Scientist: The target is an NAD-dependent epimerase/dehydratase from the Microgenomates group, possibly just one domain: MKHIAITGGSGFIGTFLVEKLKQRRVSYTLLNRKKHNLLYPNSLKDFVSSKDAIIHLAAKDKDSGLTEMMKTNIGGTMGLMGAIKQWNPSVKLIAASSFLVYIPEDAFGATKKAAEELIEEYGKQLPIKVAILRFSNIYGPGGKPFHNSVISTFVHLIKKGKKITIAGDGSQKRDFIHVNDAVQAILKAIDYNPTGIEYFDICTGTLTSLNDIVKILALHTKKEIQVAYDTSVQNDPYLLQKKYLSAKEKLGWKPEITLSQGLKTV

The starting design is a 76-residue minibinder: GILVRYILFFVKAILLAVDGLPDDEEHDARPDETPEDFFRRNRDEIREDLGDEFDEDEFQEIFDGMLEIYRDYRKN

In silico complex, binder last:
């Protein structure tokens, strides 16, 4: 793999990915916001041309609001695919998606599902090779408190000596994957040659409750942690337990950082 | 969920208008149709499909966002 283009290279996952590419001496180009706009496919000609792979990480989360999530997650993906169709229709695309596509009423998940559907529709017309990586809840150093990183939020509040407020009763369980394991999945996908469009669940396969995360953090920090529950908010009823079997079989990927080990890095 | 159905409906409509040339569909986008007219025609269809589940305010927010995306894509 010689020449890689990356959207979202300055974001949470992107910064860790770029660091690894530098260490491995992989050539890459980052999207340049002064020259490129994902909403404008004609601005993307040099970004997509003559690339061996494109890694699409650019996205907006719920903190940006529905309109910005739609513009970036849907509009940005549409613009990228339009440019690929025009100037590099056989490229390998590695697209970051989310476990939240499995939740019927989640707004972020809806925009990511729409992005997947856009890629599917273009894939019917193009010789493009696509790996769609559906990540579970990514955590690690550099996550932003009070965004989509519950772990970063908990760590921030603990460091400030502040009470943690959990929506519901804290029994909700989620799969948490460390950012370094997520980046390794992207690196494995760079070396993989998909047949058409293939989906990979990038996860640990282990569900952990929010209450259990707080318990682990309390043991690690040796701090007294006060927890309150906002029972006016009903718990999310969805248990999103997926396996990483296709990533293991086809990418040679597995998670290697346990939650206990990973929480020490935050 | 109903939010996903609104978004996916408009994504499909945009793809038909931009990249999927109509073969024999009566409701596909027309070559001289404005984005506003295209989305207005589709509003009644999705309202009929959803019946009692249709939420006017939520639909309008998504409509406006998708229309802006379509307009920007067509211009640039």
């Amino acid at each position: 793999m010689k020449h890689i283009a990356i959207t979202g290279g300055s974001g949470f996952i992107g910064t860790f990915l770029v660091e690894k590419l530098k260490q491995r001496r992989v050539s890459y180009t980052l999207l340049n916001r002064k020259k490129h706009n994902l909403l404008y496919p004609n601005s993307l000609k040099d970004f997509v041309s003559s690339k061996d792979a494109i890694i699409h990480l650019a996205a907006k989360d719920k903190d940006s609001g529905l309109t910005e999530m739609m513009k970036t997650n849907i509009g940005g993906t549409m613009g990228l695919m339009g440019a690929i169709k025009q100037w590099n229709p056989s490229v390998k695309l590695i697209a970051a998606s989310s476990f939240l596509v499995y939740i019927p009423e989640d707004a972020f998940g809806a925009t990511k599902k729409a992005a997947e559907e856009l890629i599917e529709e273009y894939g019917k017309q193009l010789p493009i090779k696509v790996a769609i990586l559906r990540f579970s809840n990514i955590y690690g150093p550099g996550g932003k408190p009070f965004h989509n990183s519950v772990i970063s939020t908990f760590v921030h509040l603990i460091k400030k000596g502040k009470k943690i407020t959990i929506a519901g009763d804290g029994s909700q369980k989620r799969d948490f994957i460390h950012v370094n394991d997520a980046v390794q999945a992207i690196l494995k996908a760079i070396d993989y040659n998909p047949t058409g469009i293939e989906y990979f669940d990038i996860c640990t396969g282990t569900l952990t409750s929010l209450n259990d995360i707080v318990k682990i953090l309390a043991l690690h920090t040796k701090k007294e942690i006060q927890v309150a529950y906002d029972t006016s908010v009903q718990n999310d009823p969805y248990l999103l337990q997926k396996k990483y079997l296709s990533a293991k079989e086809k990418l040679g990927w597995k998670p290697e950082i346990t939650l206990s080990q990973g929480l020490k890095t935050v | 969920g109903i939010l996903v159905r609104y978004i996916l409906f408009f994504v499909k409509a945009i793809l038909l208008a931009v990249d999927g040339l109509p073969d024999d569909e009566e409701h596909d986008a027309r070559p001289d149709e404005t984005p506003e007219d295209f989305f207005r025609r589709n509003r009644d269809e999705i309202r009929e499909d959803l019946g009692d589940e249709f939420d006017e305010d939520e639909f309008q927010e998504i409509f406006d966002g998708m229309l802006e995306i379509y307009r920007d894509y067509r211009k640039n």

How does it sit?

Colleague: Every structure and outcome here comes from computation, not from measured affinities. The binder's first helix lies along the target's Ala110, Ala114, Leu118 and Tyr122. Its third helix covers the target's Leu66, Met70, Ile74 and Met78, and its tail reaches the target's Tyr40 and Asn42. Each step is compared with the parent, the best design up to then.

Scientist: Take Val4Tyr/Val11Tyr. Val4 touches the target's Ala110, and Val11 its Ile74 and Leu118. Would the binder lose grip?

Colleague: Yes, its predicted grip loosens greatly, and it has no reliable placement. Two large rings probably crowd the space that the valines fill.

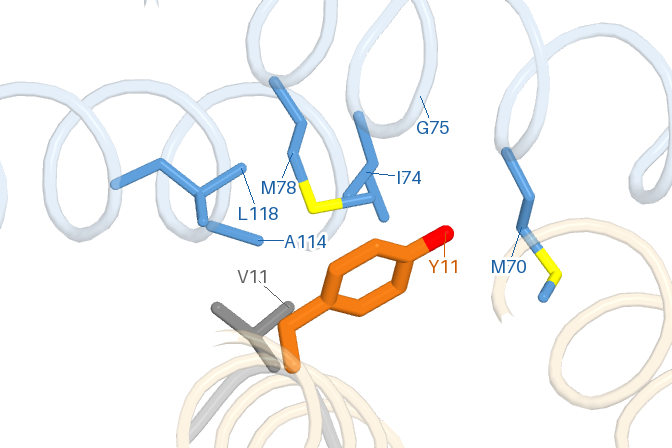
Val11Tyr near the target's Ile74 and Leu118, with the old side chain gray, the new one orange and target residues blue. Only one of the repeated predictions is pictured each time, with dashes for its possible hydrogen bonds; the description keeps to bonds found in a majority of the models.

Scientist: In Ile62Leu/Glu68Asp, Ile62 rests against the target's Met70, and Glu68 forms a salt bridge with its Lys71. Is this an improvement?

Colleague: No, a predicted step backward. Leu62 still meets Met70, but Asp68 makes no lasting contact, probably being too short for the lysine. The binder's Asn76 also loses its backbone-to-backbone hydrogen bond with the target's Asn42.

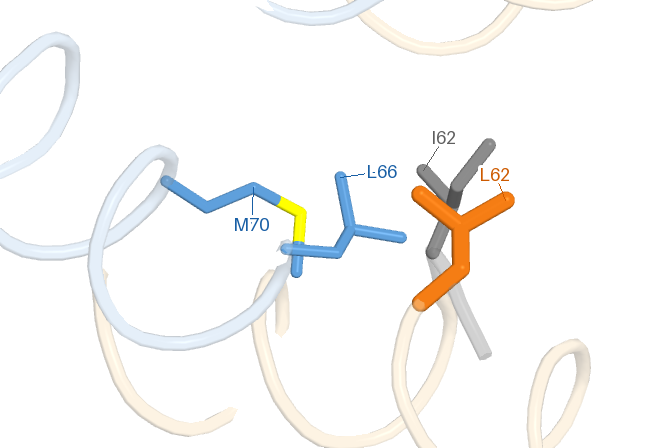
Ile62Leu beside the target's Leu66 and Met70.

Scientist: Asp72 touches the target's Tyr40. Tyr73 lies against its Pro41, Met78 and Gly79 and hydrogen-bonds to its Tyr122. Say whether Asp72Phe/Tyr73Met raises binding.

Colleague: It doesn't; predicted binding falls sharply. The binder shifts, with Phe72 reaching the target's Gln86 and Trp87, and Met73 its Met81 and Gly82. The binder's Asp19 loses its salt bridge to the target's Lys85 and hydrogen bond to Tyr122. The new contacts apparently cannot compensate.

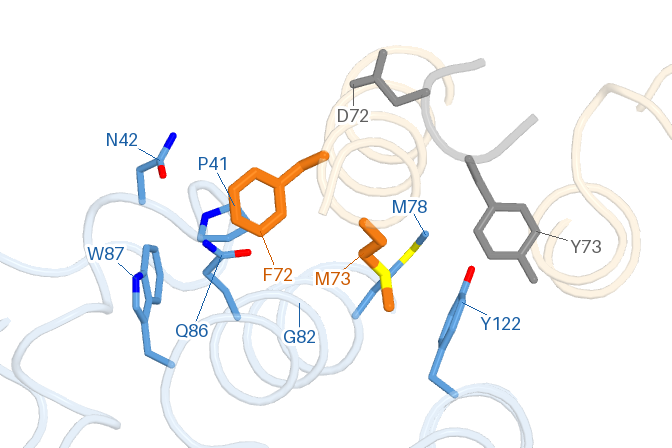
Asp72Phe/Tyr73Met near the target's Pro41, Met78 and Trp87, with the old binder laid onto the new pose.

Scientist: For Gly1Asp/Leu3Ile, Gly1 grazes the target's Pro104 and Glu105, and Leu3 meets its Ala107. Would the grip weaken?

Colleague: Yes, severely in the prediction, with no convincing pose. Aspartate might repel Glu105, or isoleucine's branching might fit poorly.

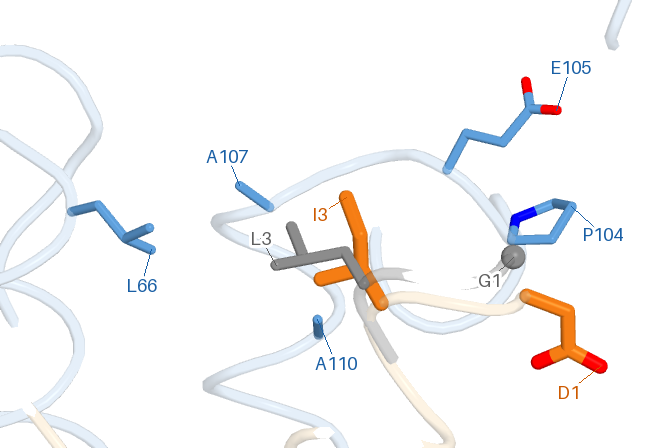
Gly1Asp/Leu3Ile near the target's Pro104, Glu105 and Ala107.

Scientist: Asp19 bonds with the target's Lys85 and Tyr122, while Asn76 touches its Tyr40 and hydrogen-bonds to its Asn42. Does Asp19Glu/Asn76Asp improve on the parent?

Colleague: No, it is predicted to be far worse, without a dependable pose. Glutamate preserves the charge at 19, whereas Asp76 adds one beside the terminal carboxylate. That makes 76 a suspect, though this pair cannot establish it.

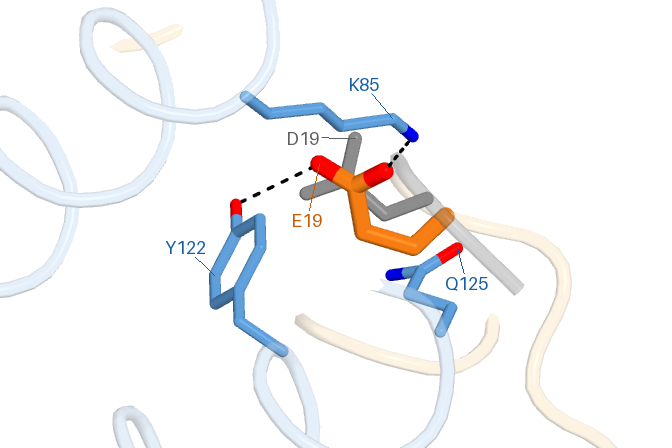
Asp19Glu near the target's Lys85, Tyr122 and Gln125.

Scientist: Gly1 skims the target's Pro104 and Glu105, and Gln60 has no regular partner. Say whether Gly1Ser/Gln60Glu raises binding.

Colleague: It doesn't; computed binding drops steeply and the placement becomes uncertain. The contacts don't explain so large an effect.

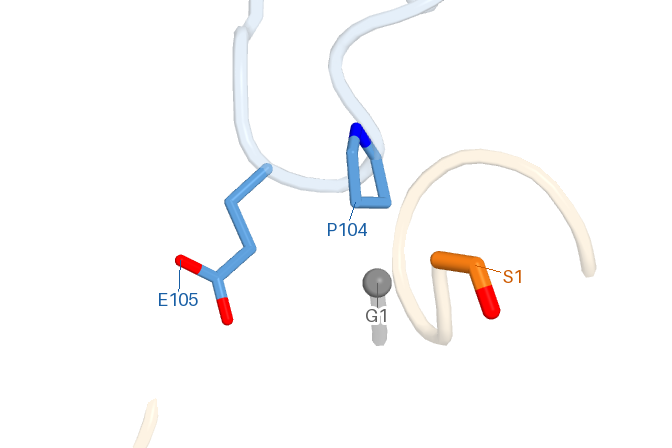
Gly1Ser beside the target's Pro104 and Glu105.

Scientist: With Asp72Trp/Asn76Tyr, both old residues touch the target's Tyr40, and Asn76 bonds to its Asn42. Would the binder lose its hold?

Colleague: Yes, the modelled hold is much weaker, and no clear pose emerges. That target loop may lack room for two aromatic rings.

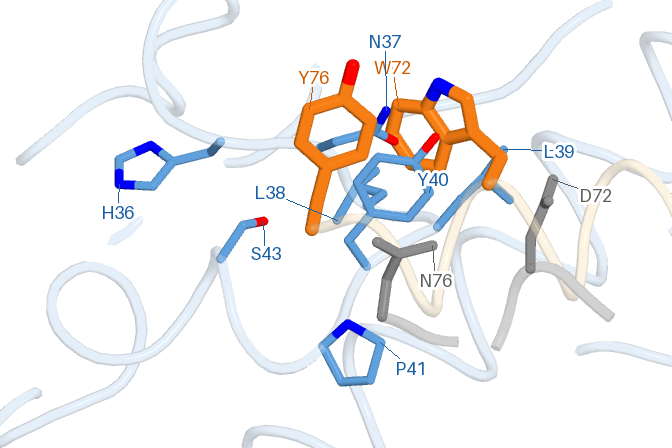
Asp72Trp/Asn76Tyr laid onto the earlier pose, near the target's Leu39, Tyr40 and Pro41.

Scientist: Consider Gly1Leu/Leu15Phe. Gly1 brushes the target's Pro104 and Glu105, and Leu15 nestles among its Leu118, Glu121 and Tyr122. Is that an improvement?

Colleague: No, a large predicted setback, with no trustworthy pose. Phenylalanine may be too big there. However, every variant replacing Gly1 fares badly, always alongside another replacement, so the cause stays open.

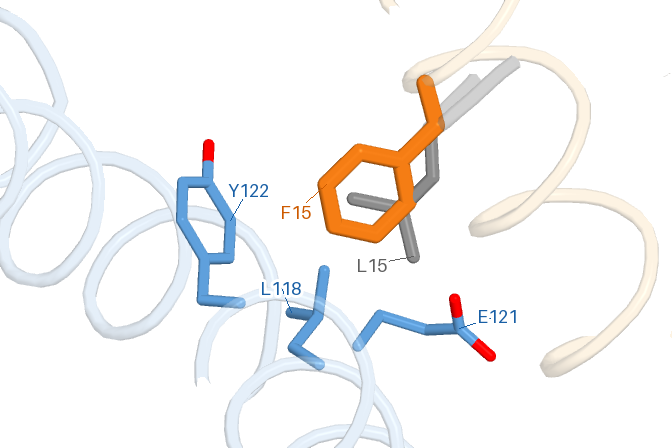
Leu15Phe among the target's Leu118, Glu121 and Tyr122.

Scientist: In Val4Leu/Asp19Glu, Val4 contacts the target's Ala110, and Asp19 its Lys85 and Tyr122. Say whether this raises binding.

Colleague: It does, in the prediction, and this becomes the parent. Leu4 reaches the target's Leu66 and Ala107, plausibly covering more nonpolar surface. Glu19 keeps the salt bridge and hydrogen bond. Either could supply the gain, but glutamate is evidently tolerated, which points further toward Asn76Asp in the earlier pairing.

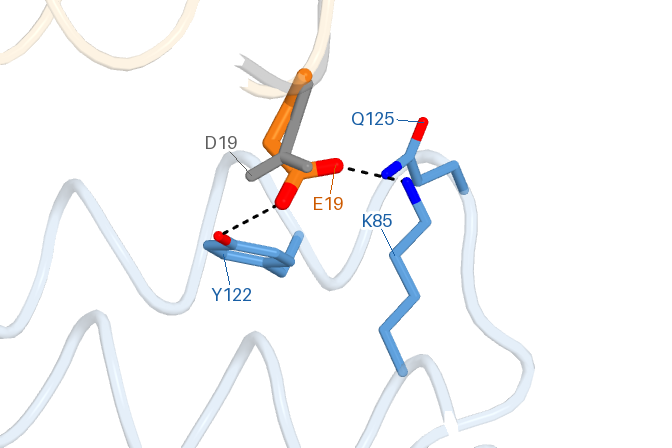
Asp19Glu with the target's Lys85, Tyr122 and Gln125.

Scientist: Met66 touches the target's Ile74, and Ile69 sits among its Met70, Lys71, Ile74 and Gly75. Would Met66Val/Ile69Tyr loosen the grip?

Colleague: Yes, the predicted loss is large, leaving no credible pose. Tyrosine may collide with the target helix, while valine may fall short of Ile74.

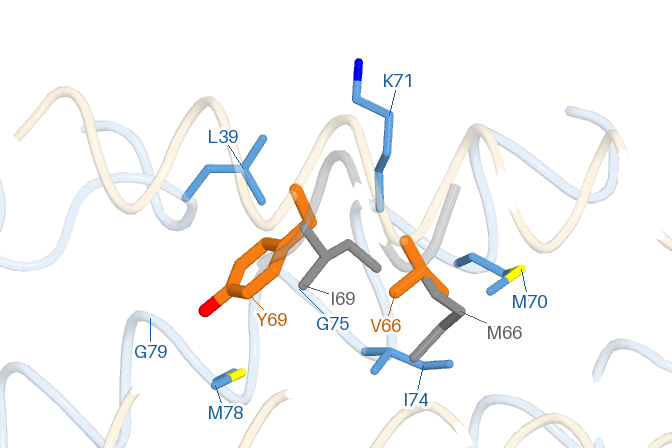
Met66Val/Ile69Tyr near the target's Met70, Ile74 and Gly75.

Scientist: For Leu4Ala/Asp32Glu, Leu4 meets the target's Leu66 and Ala107, while Asp32, in a loop, has no persistent contact. Is this better than the parent?

Colleague: No, it is predicted to be worse. Ala4 only brushes the target's Pro104 and Ala110, and Glu32 stays unengaged. Lost hydrophobic contact at 4 is the likelier cause.

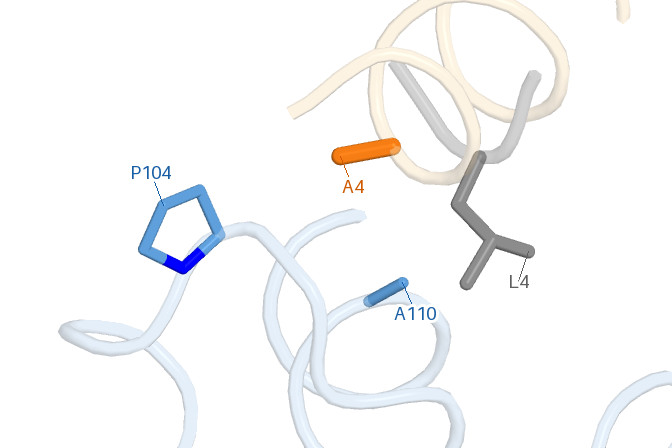
Leu4Ala near the target's Pro104 and Ala110, with the old binder laid onto the new pose.

Scientist: Leu8 lies across the target's Lys113, Ala114 and Glu117, and Glu68 pairs with its Lys71. Say whether Leu8Asp/Glu68Trp raises binding.

Colleague: It doesn't; expected binding is far lower, with no settled pose. Aspartate would bury a negative charge near Glu117, and tryptophan cannot make the salt bridge. Both could hurt.

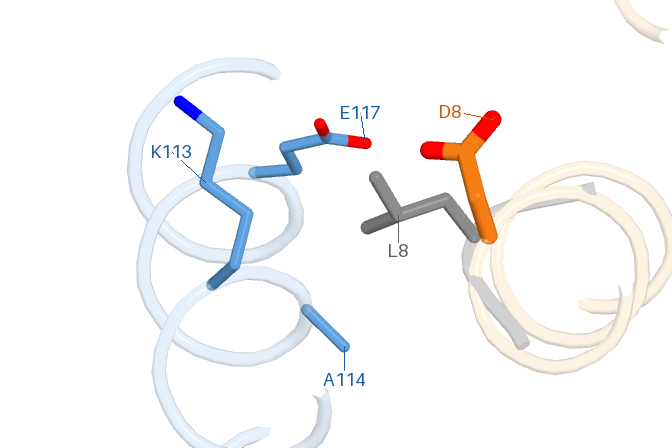
Leu8Asp near the target's Lys113, Ala114 and Glu117.

Scientist: Val11 contacts the target's Leu118, and Lys12 just grazes its Glu121. Would Val11Pro/Lys12Gly cost grip?

Colleague: Yes, a great deal in the model, which cannot place it reliably. Proline lacks the backbone hydrogen a helix needs, and glycine adds flexibility, so the binder's first helix is probably destabilized.

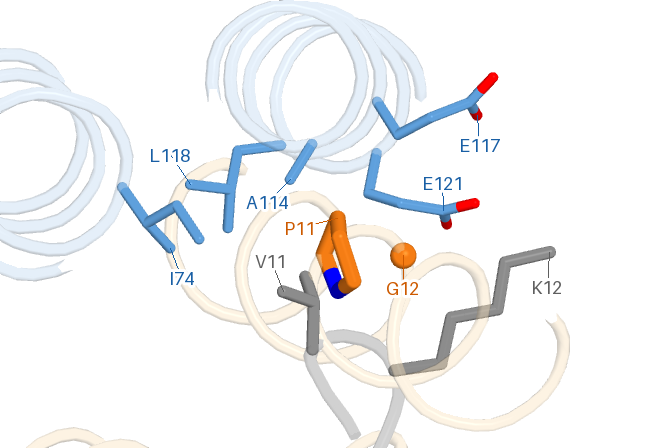
Val11Pro/Lys12Gly laid onto the earlier pose, near the target's Leu118 and Glu121.

Scientist: Leu21, in a loop, touches the target's Glu121 and Gln125. Glu61 touches its Leu66 and hydrogen-bonds to its Thr67. Is Leu21Gly/Glu61Asp an improvement?

Colleague: No, it is predicted to be much worse. Gly21 drops out of contact, and Asp61 scarcely reaches Leu66 and loses the bonds to Thr67. Shortening probably costs contact at both edges of the interface.

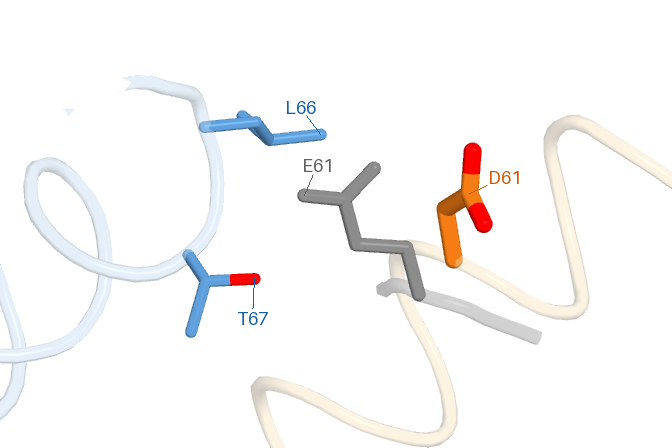
Glu61Asp beside the target's Leu66 and Thr67.

Scientist: Ile62 meets the target's Met70, and Asn76 its Tyr40 and Asn42. Say whether Ile62Val/Asn76Ser raises binding.

Colleague: It doesn't; predicted binding is about flat, so the parent stays. Val62 still meets Met70. Ser76 touches the target's Tyr40, Pro41 and Asn42, retaining a backbone hydrogen bond to Asn42. The smaller residues seem to do much the same work.

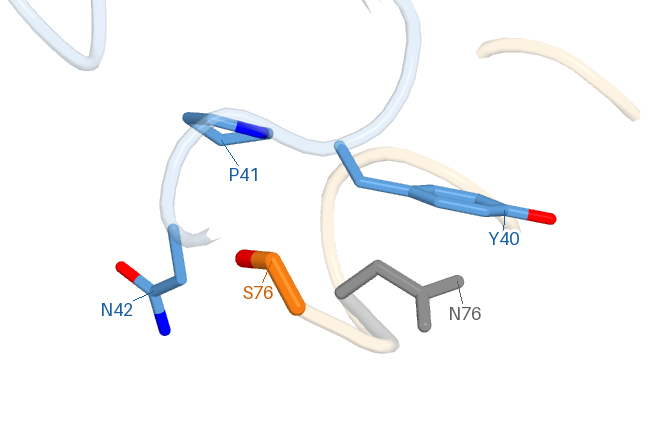
Asn76Ser beside the target's Tyr40, Pro41 and Asn42.

Scientist: In Leu4Tyr/Asn76Ser, Leu4 lies against the target's Leu66 and Ala107, and Asn76 against its Tyr40 and Asn42. Would the grip slacken?

Colleague: Yes, greatly, by prediction. Tyr4 only skims the target's Lys113, and Ser76 hardly meets Tyr40 or Asn42. The binder's Leu8 loses the target's Ala114, and Asp72 loses Tyr40. Since serine is tolerated in the previous step, tyrosine's bulk is the likelier problem.

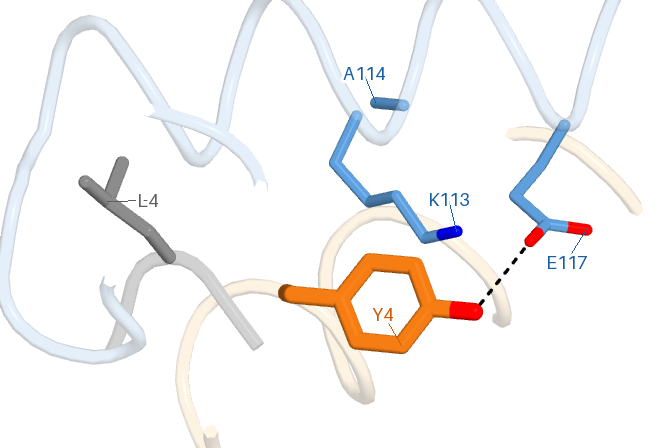
Leu4Tyr near the target's Lys113, Ala114 and Glu117, with the old binder laid onto the new pose.

Scientist: For Leu21Phe/Ile62Val, Leu21 touches the target's Glu121 and Gln125, and Ile62 its Met70. Does this improve on the parent?

Colleague: Yes, it is a predicted improvement and is carried forward. Phe21 keeps both contacts and adds the target's Tyr122, while Val62 stays on Met70. The binder's Leu4 gains the target's Pro104 and Leu15 its Met78, although Ile69 loses Ile74 and Tyr73 its hydrogen bond to Tyr122. Aromatic contact at 21 is a plausible reason, but neither replacement is tested alone.

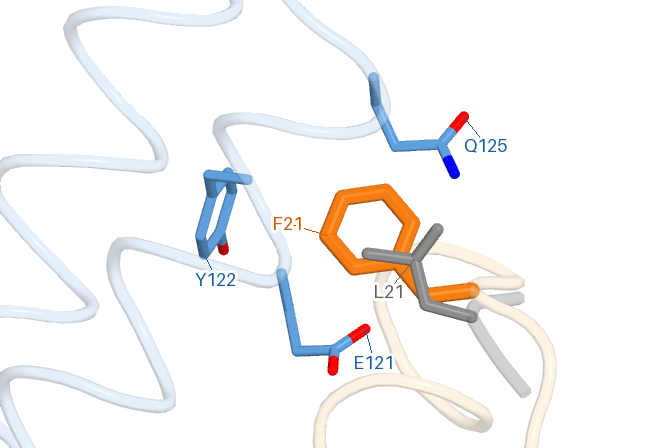
Leu21Phe beside the target's Glu121, Tyr122 and Gln125.

Scientist: Which design is best overall?

Colleague: That one, carrying Val4Leu/Asp19Glu/Leu21Phe/Ile62Val. It is predicted to bind far better than the start, with a confidently modelled interface.

Its sequence is: GILLRYILFFVKAILLAVEGFPDDEEHDARPDETPEDFFRRNRDEIREDLGDEFDEDEFQEVFDGMLEIYRDYRKN

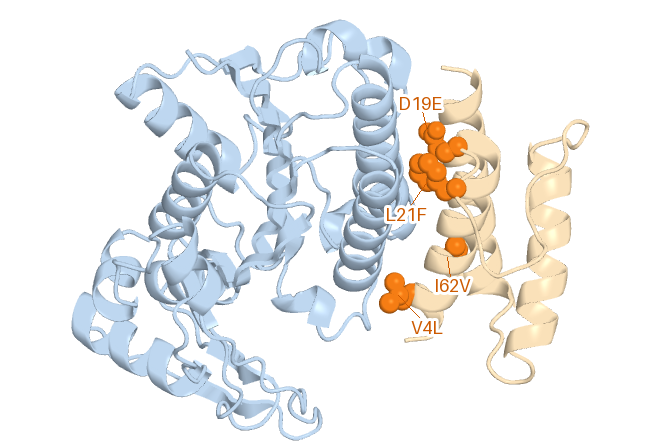
The final complex, with the target pale blue, the binder pale orange and side chains differing from the start as orange spheres.

Scientist: What does this target want from a binder?

Colleague: The predictions favor a nonpolar center of moderately sized side chains. The binder's Leu3, Leu4, Ile7, Leu8, Val11, Ile14 and Leu15 cover a patch including the target's Ile74, Met78, Ala110, Ala114 and Leu118. Its Val62, Met66 and Ile69 gather around the target's Met70. At 4, leucine appears to suit better than alanine or tyrosine.

Toward the edges, they favor aromatics at binder positions 21 and 73, and acids long enough to reach their target partners: Glu19 to Lys85 and Tyr122, Glu61 to Thr67, and Glu68 to Lys71. Position 76 accepts asparagine or serine beside the target's Asn42.

They disfavor large rings in the center or at 72 and 76, buried charge, helix breakers, and shortening at 61 or 68. Gly1 is safest kept. Since the replacements all come in pairs, these preferences for individual positions remain inferences.